# Editing a nanobody against a Spiroplasma acyl carrier protein

The starting design is a 119-residue nanobody that sets all three CDR loops, and some framework, against the helices and adjoining loops of a putative acyl carrier protein from Spiroplasma.

Target sequence: MNILEEIKKVFHENGIKQNITMDTVFKDLGIDSLDLMDLVIIAEKKLNVRIPDDKLMDINKVSDLVAIIEELKK

Starting design: QVQLVESGGGLVQAGGSLRLSCGASGTGISVLAMGWYRQASGKQRELVASILGESYIDYADSVKGRFTISRDNAKNTVYLQMNSLKPEDTAVYYCKALIRRYEEAHHYWGQGTQVTVSS

Predicted starting complex, target first:
Amino acid sequence: MNILEEIKKVFHENGIKQNITMDTVFKDLGIDSLDLMDLVIIAEKKLNVRIPDDKLMDINKVSDLVAIIEELKK
Amino acid sequence: QVQLVESGGGLVQAGGSLRLSCGASGTGISVLAMGWYRQASGKQRELVASILGESYIDYADSVKGRFTISRDNAKNTVYLQMNSLKPEDTAVYYCKALIRRYEEAHHYWGQGTQVTVSS
């Protein structure tokens, strides 16, 4: 499973047109906190994970989200 | 049942300050993200500020440097400190939150609080 590729699919399918890499900063995509959390919740369901709420508040970059999901999948 | 309740609106002279509060209530809720929106008469509702964590905060350009959003997670409350108010800030201010209860997340709106800034 490639977690980054699944995140890219979720974001692109939900209207994000920019290229997404491990270095992408979520704010540079022009999305606010509420929009970001909507996308993250869709990604949770797709990847069958439940991210603790306190960890959600710490995400700023795509690599942050990938790292959290990788840890949950161990 | 989940409710968002705004408070702190009112009438203030230009140059003044107001502090808005919005509390989320409900059994077993987790407030993921919160924001303030405003709608002036005859205009569309616009984002004023939103907050996820301490470093993921957005402001509309028209309020940067004057308004500050913050949250108190222990109280499930978001605040909007509004300084250097202008007549153009006159609007109904709405709280919006993405709230998770169990494994379900939904958006909620408050009923709004009127802010009127006189010249």
């Amino acid at each position: 499973m490639n977690i980054l590729e699944e995140i890219k699919k979720v974001f692109h399918e939900n209207g994000i047109k920019q290229n997404i890499t491990m270095d992408t900063v979520f704010k540079d995509l022009g999305i606010d906190s509420l929009d970001l959390m909507d996308l993250v919740i869709i990604a949770e369901k797709k990847l069958n994970v439940r991210i603790p709420d306190d960890k959600l508040m710490d995400i700023n970059k795509v690599s942050d989200l990938v790292a959290i999901i990788e840890e949950l999948k161990k | 049942q989940v409710q968002l309740v705004e408070s702190g609106g009112g009438l203030v002279q230009a140059g003044g300050s107001l502090r808005l509060s919005c509390g989320a209530s409900g059994t077993g809720i987790s407030v993921l993200a919160m924001g303030w929106y405003r709608q002036a008469s005859g205009k569309q509702r616009e984002l004023v500020a939103s907050i996820l964590g301490e470093s993921y905060i957005d402001y509309a350009d028209s309020v940067k440097g004057r308004f500050t959003i913050s949250r108190d997670n222990a109280k499930n409350t978001v605040y909007l400190q509004m300084n250097s108010l202008k007549p153009e800030d006159t609007a109904v201010y709405y709280c919006k939150a993405l709230i998770r209860r169990y494994e379900e997340a939904h958006h909620y709106w408050g009923q709004g609080t009127q802010v009127t800034v006189s010249s």

Numbering is sequential along each chain, without an antibody scheme. CDR2 lies against target F26, K27 and S33, CDR1 reaches from target S33 to D53, and CDR3 meets target L34, M37 and a charged patch around E44 and R50.

All structures and outcomes here are computed predictions, not measurements. Each variant is compared with the parent sequence, the best design so far, and its edits carry forward only if it does better.

## L32H + L52I

Q: Binder L32 touches target I41, D53 and L56. Binder L52 touches target M37 and M57, and its backbone bonds to target S33. Does L32H + L52I make a weaker binder?

A: Yes, it is predicted to be much weaker. H32 hydrogen-bonds to target D53 but leaves I41, while I52 loses target M57 and the backbone bond. The new polar contact probably cannot repay the lost packing.

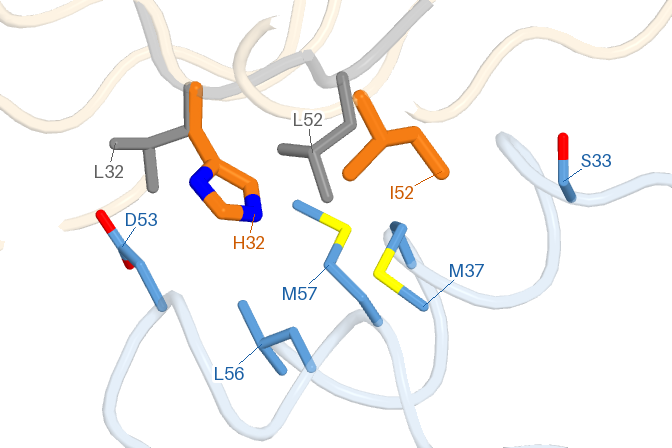
L52I and L32H near target S33, M37, D53, L56 and M57, with the old binder laid onto the new pose (old side chains gray, new orange, target residues blue). In every panel, a dashed line is a polar contact in that particular model; the text follows the consensus of the predictions, so the two can differ.

## A33G + S55D + R100W

Q: Binder A33 touches target S33 and L34, and binder S55 bonds to target N60. Binder R100 forms salt bridges with target E44 and D53. Does A33G + S55D + R100W weaken or strengthen binding?

A: It greatly weakens predicted binding. No reliable pose emerges, so contacts cannot explain the result, though tryptophan has no charge to offer the acidic pair.

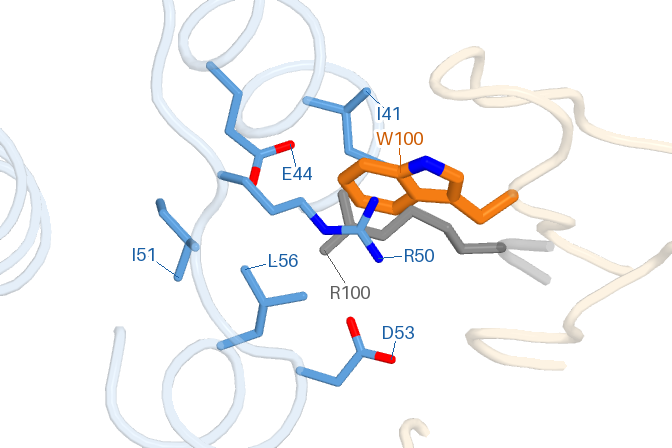
R100W near target E44, R50, I51 and D53.

## S30N + L52Y + A97M + R100P

Q: Binder S30 bonds to target D53, L52 covers the target methionines, A97 grazes target L34, and R100 bridges the target acids. Statement: S30N + L52Y + A97M + R100P would impair recognition. True?

A: True, predicted recognition is badly impaired. The pose shifts. Y52 still meets target M37 and M57, but N30, M97 and P100 make no lasting contact. Proline removes the charge and may also distort CDR3.

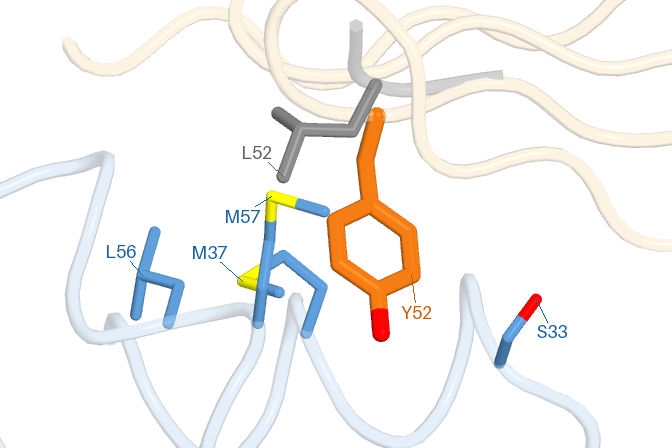
L52Y near target S33, M37, L56 and M57, with the old binder laid onto the new pose.

## S55E + D58E + E103W

Q: Binder S55 bonds to target N60, while binder D58 and E103 pair with target K27 and R50, respectively. True or false: S55E + D58E + E103W makes a weaker binder.

A: True, it is modelled as weaker. W103 settles against target E44, K45 and V49, but E55 and E58 hardly engage. Losing the original hydrogen bond and salt bridges may outweigh the added aromatic packing.

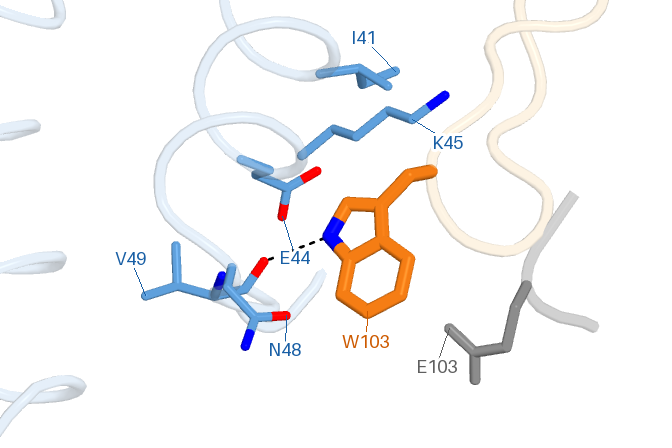
E103W near target E44, K45 and V49, with the old binder laid onto the new pose.

## S50L + Y56F + R100W + Y102R

Q: Binder Y56 nestles among target F26, K27 and L36 and bonds to the target I31 backbone. R100 holds its salt bridges, while binder S50 and Y102 make only light contact. Suppose S50L + Y56F + R100W + Y102R were introduced. What would happen?

A: Binding is expected to weaken sharply. The binder cannot be placed reliably, leaving the cause uncertain. Removing the tyrosine hydroxyl and the charge at position 100 could both contribute.

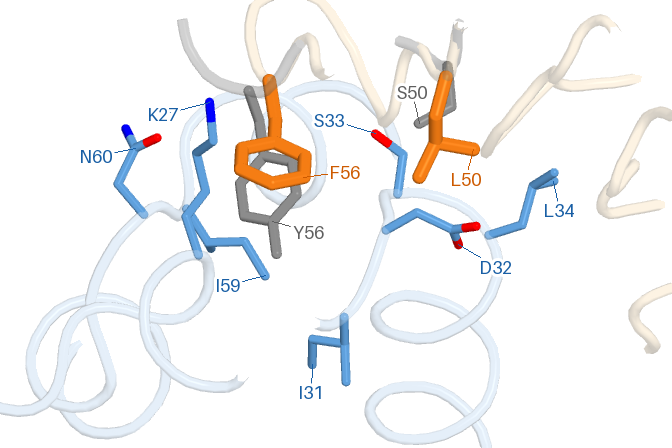
Y56F and S50L near target K27, I31, D32 and S33, with the variant laid onto the earlier design's pose.

## I51Q + S55Y + I57Y + R100Y

Q: Binder I51 brushes target S33, S55 bonds to target N60, the I57 backbone bonds to target K27, and R100 pairs with the target acids. Does I51Q + S55Y + I57Y + R100Y make a weaker binder?

A: Yes, far weaker in the prediction. Y55 finds target M57, but Q51 and Y57 disengage. Y100 hydrogen-bonds to target E44 and R50, apparently a poor substitute for salt bridges.

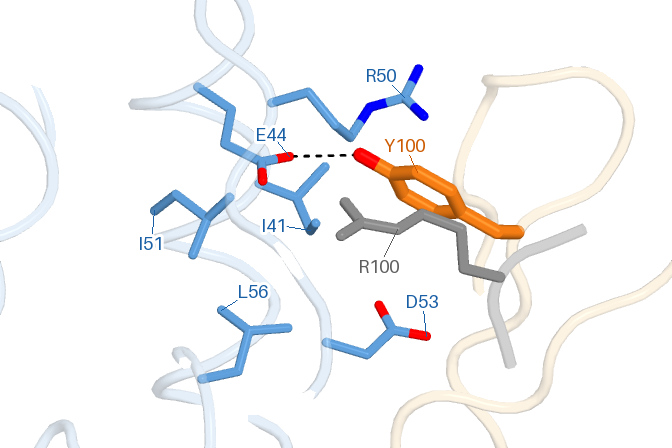
R100Y near target I41, E44, R50 and D53.

## A33T + D58M

Q: Binder A33 rests against target S33 and L34. Binder D58 pairs with target K27 and lies against target D32. Does A33T + D58M weaken or strengthen binding?

A: It strengthens predicted binding, and this variant becomes the parent sequence. T33 adds a hydrogen bond to target S33 and reaches target M37, a mixed surface suited to its hydroxyl and methyl groups. M58 lies along target G30, I31 and D32, giving up a salt bridge but perhaps easing repulsion between acids. Binder S50 and I51 also gain bonds to target S33. Neither edit can be credited alone.

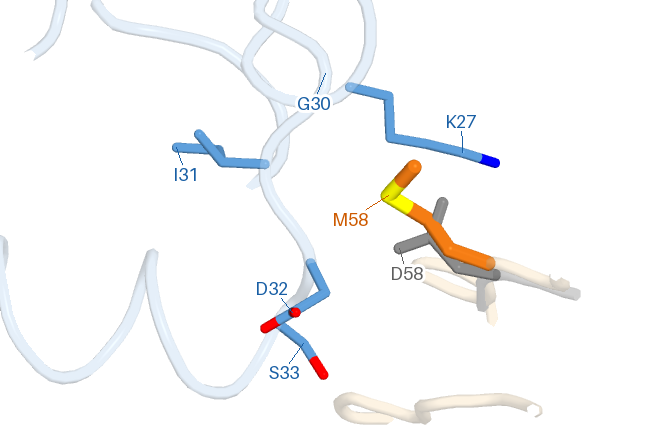
D58M near target K27, G30, I31 and D32.

## V31Q + S55N + Y56L

Q: Binder V31 and S55 only skim the target here, while Y56 contacts target F26, K27, S33 and L36 and bonds to target I31. Statement: V31Q + S55N + Y56L would impair recognition. True?

A: True, computed recognition suffers greatly. Q31 and N55 remain marginal. L56 keeps target F26 and K27 but loses L36 and the I31 bond, suggesting that leucine underfills the site. CDR1 also loses contacts with target D53 and L56.

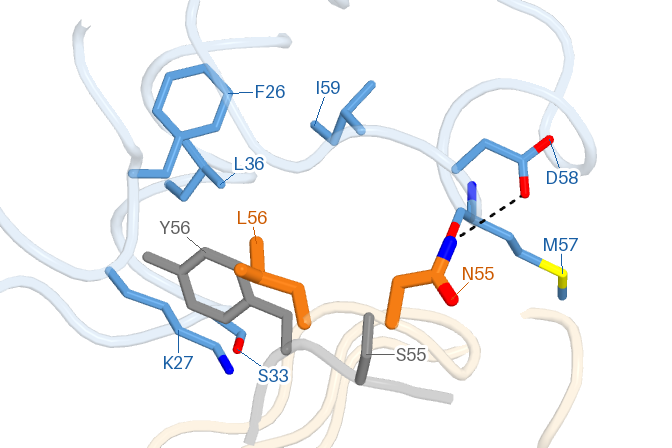
Y56L and S55N near target F26, K27, L36 and M57.

## S50P + L52D + R100L

Q: Binder S50 bonds to target S33, L52 covers target M37 and M57, and R100 bridges target E44 and D53. True or false: S50P + L52D + R100L makes a weaker binder.

A: True, it is predicted to be far weaker. In a different pose, P50 touches target L34, D52 approaches the like-charged target D53, and L100 disengages. Lost polar bonds and added repulsion probably act together.

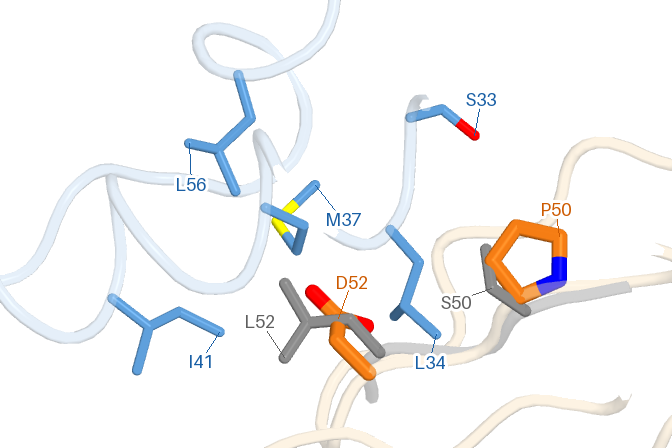
L52D and S50P near target S33, L34 and M37, with the old binder laid onto the new pose.

## L32V + G53D + R100K + A105I

Q: Binder L32 touches target D53 and L56, and R100 spans the target acids. Binder G53 and A105 graze target M57 and I41, respectively. Suppose L32V + G53D + R100K + A105I were introduced. What would happen?

A: Predicted binding would fall steeply. V32 meets target M37 and L56, I105 meets target I41, and the new aspartate stays peripheral. K100 keeps target D53 but loses E44, and binder E103 loses its salt bridge. Lysine may lack the spread of arginine's guanidinium group, though other edits could share the blame.

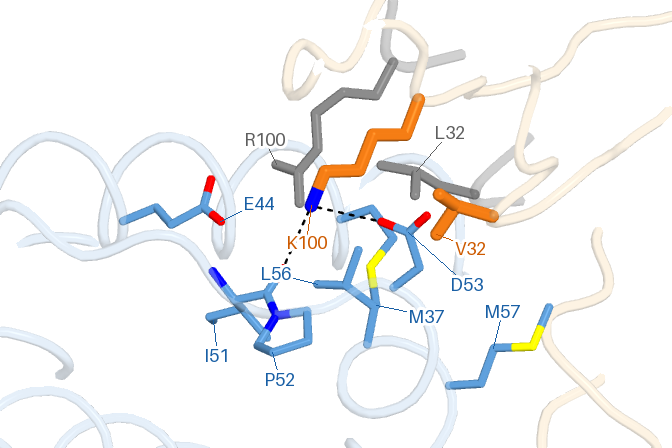
R100K and L32V near target M37, E44, D53 and L56.

## Y56H + I57L + K96V + R100H

Q: Binder Y56 sits beside target F26, I57 brushes target K27, K96 touches target L34, and R100 holds the target acids. Does Y56H + I57L + K96V + R100H make a weaker binder?

A: Yes, it is computed to be much weaker. There is no dependable pose to inspect. Histidine, shorter and mostly neutral, plausibly replaces neither Y56's reach nor R100's charge.

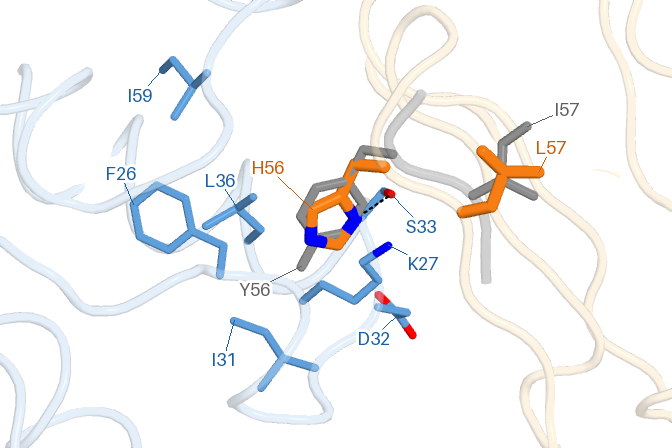
Y56H and I57L near target F26, K27, I31 and L36.

## G35S + K96S

Q: Binder G35 grazes target L34, and binder K96 rests against it. Does G35S + K96S weaken or strengthen binding?

A: It weakens modelled binding greatly. Both serines only skim target L34. These small contact changes do not explain so large a drop, although a side chain at position 35 might crowd the nanobody's own structure.

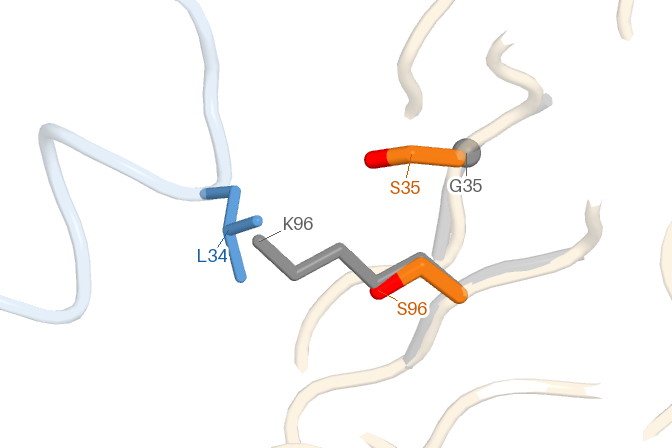
G35S and K96S near target L34.

## L52F + Y56W

Q: Binder L52 covers target M37 and M57, while Y56 combines packing around target F26 with a bond to target I31. Statement: L52F + Y56W would impair recognition. True?

A: True, a severe impairment is predicted. F52 adds contacts with target S33 and L56, but W56 loses target S33 and the I31 bond. Binder I51 also loses its bond to target S33. The larger rings seem to disturb the polar network.

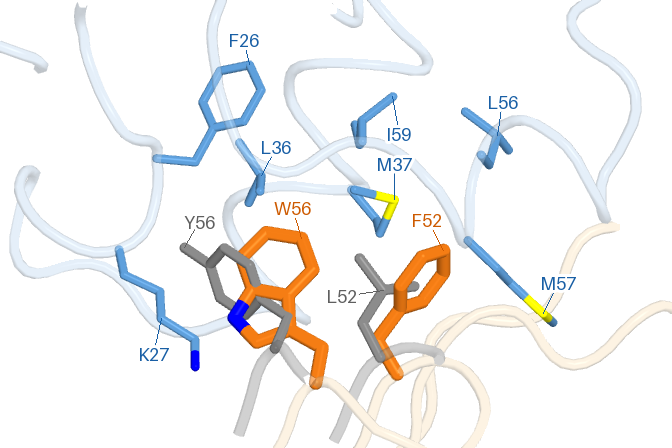
Y56W and L52F near target F26, K27, L36, M37 and M57.

## S30R + G53S + E103Y + A105S

Q: Binder S30 bonds to target D53, and E103 pairs with target R50. Binder G53 and A105 lightly touch target M57 and I41. True or false: S30R + G53S + E103Y + A105S makes a weaker binder.

A: False, it is predicted to be stronger and becomes the parent sequence. R30 forms a salt bridge with target D53, S53 bonds to the target M57 backbone, and S105 bonds to target D38. Y103 lies against target E44, K45 and V49, bonding to target N48 and the V49 backbone. These additions probably outweigh the lost salt bridge to target R50, but their separate contributions are unknown.

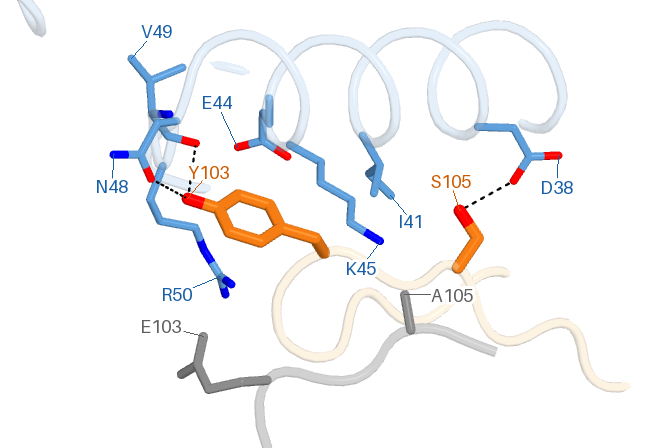
E103Y and A105S near target D38, E44, K45, N48 and V49, with the old binder laid onto the new pose.

## M34W + K96V + R101E

Q: Binder M34 skims target S33 and L34, K96 leans on target L34, and binder R101 has no persistent partner. Suppose M34W + K96V + R101E were introduced. What would happen?

A: Binding is expected to improve, making this the parent sequence. W34 and V96 make only glancing contact, and E101 nothing steady. Binder Y37 regains target L34, but the contacts otherwise leave the gain unexplained. It may come indirectly through loop support.

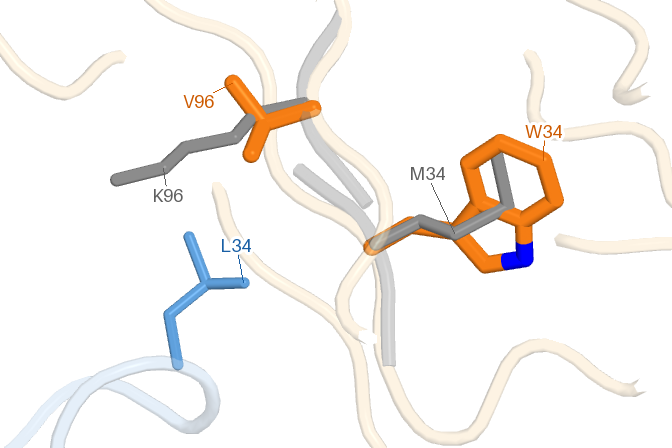
M34W and K96V near target L34.

## G35A + L52G

Q: Binder G35 brushes target L34, and L52 covers target M37 and M57. Does G35A + L52G make a weaker binder?

A: Yes, predicted binding is far weaker. A35 meets target L34 and the G52 backbone bonds to target S33, but position 52 loses both methionine contacts. Binder T33 and S50 also lose bonds to target S33. Glycine probably leaves a gap, while alanine may crowd its neighbours.

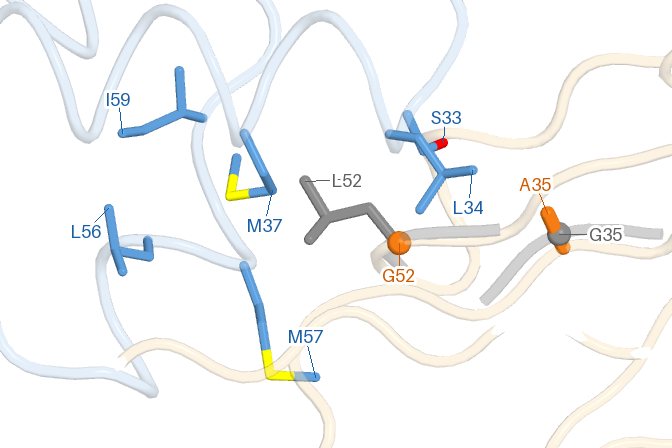
L52G and G35A near target S33, L34, M37 and M57.

## L32F + S50D + S53R

Q: Binder L32 touches target M37 and L56, S50 bonds to target S33, and S53 bonds to the target M57 backbone. Does L32F + S50D + S53R weaken or strengthen binding?

A: It weakens computed binding. F32 trades target M37 for D53 and M57, and R53 adds a bond to the target I59 backbone. D50 bonds to target S33 and L34 but sits near the acidic target D32. That repulsion, with binder T33 losing contacts, may outweigh the new bonds.

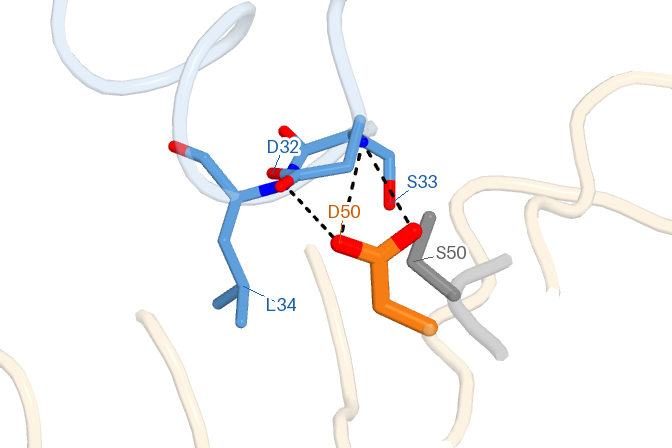
S50D near target D32, S33 and L34.

## L32F + W34I + S50G + I51K

Q: Binder L32 rests on target M37 and L56. Binder W34 grazes target S33, to which binder S50 and the I51 backbone bond. Statement: L32F + W34I + S50G + I51K would impair recognition. True?

A: True, modelled recognition is heavily impaired. K51 keeps the backbone bond and I34 stays marginal, but F32 disengages and G50 loses serine's hydrogen bonds. Those losses likely contribute, and the parent sequence stands.

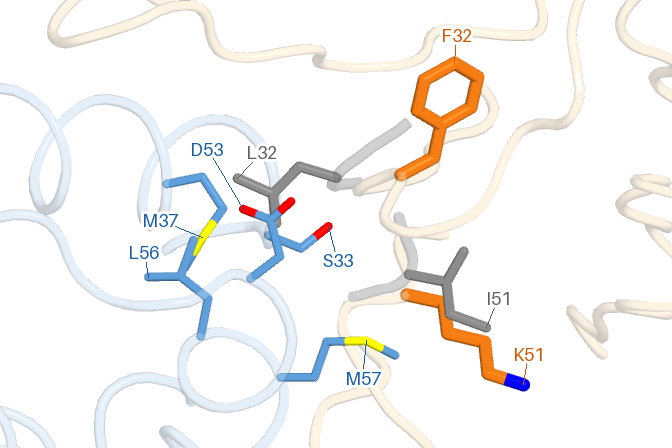
L32F and I51K near target S33, M37, D53 and L56.

## What this target wants from a binder

The best design combines A33T + D58M, S30R + G53S + E103Y + A105S, and M34W + K96V + R101E. It is predicted to bind far better than the start, with a confidently modelled interface.

Final design: QVQLVESGGGLVQAGGSLRLSCGASGTGIRVLTWGWYRQASGKQRELVASILSESYIMYADSVKGRFTISRDNAKNTVYLQMNSLKPEDTAVYYCVALIREYYESHHYWGQGTQVTVSS

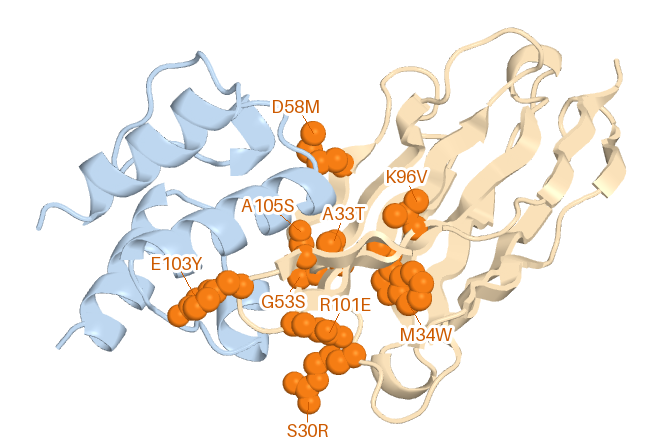
The final complex, with the target pale blue, the binder pale orange, and side chains that differ from the start as orange spheres.

Because edits always come in groups, preferences at single positions are inferences. The predictions favor keeping three binder anchors: R100 to bridge target E44 and D53, a medium-sized hydrophobic L52 against target M37 and M57, and Y56 to fit beside target F26 while bonding to the nearby backbone. Every variant replacing any of them fares far worse.

Around target S33, they favor small hydroxyl-bearing residues, binder T33 and S50, with binder L32, Y37 and L98 covering neighbouring hydrophobic surface. At the edges, they favor neutral M58 beside target D32, positive R30 beside target D53, an aromatic hydrogen-bonding Y103 near target N48 and V49, and serines at binder positions 53 and 105.

The predictions disfavor acids at binder positions 50 and 52, bulky rings at 32 and 52, and replacing glycine at 35. Above all, they favor adding contacts around the edges while leaving the anchors and the bonds to target S33 intact.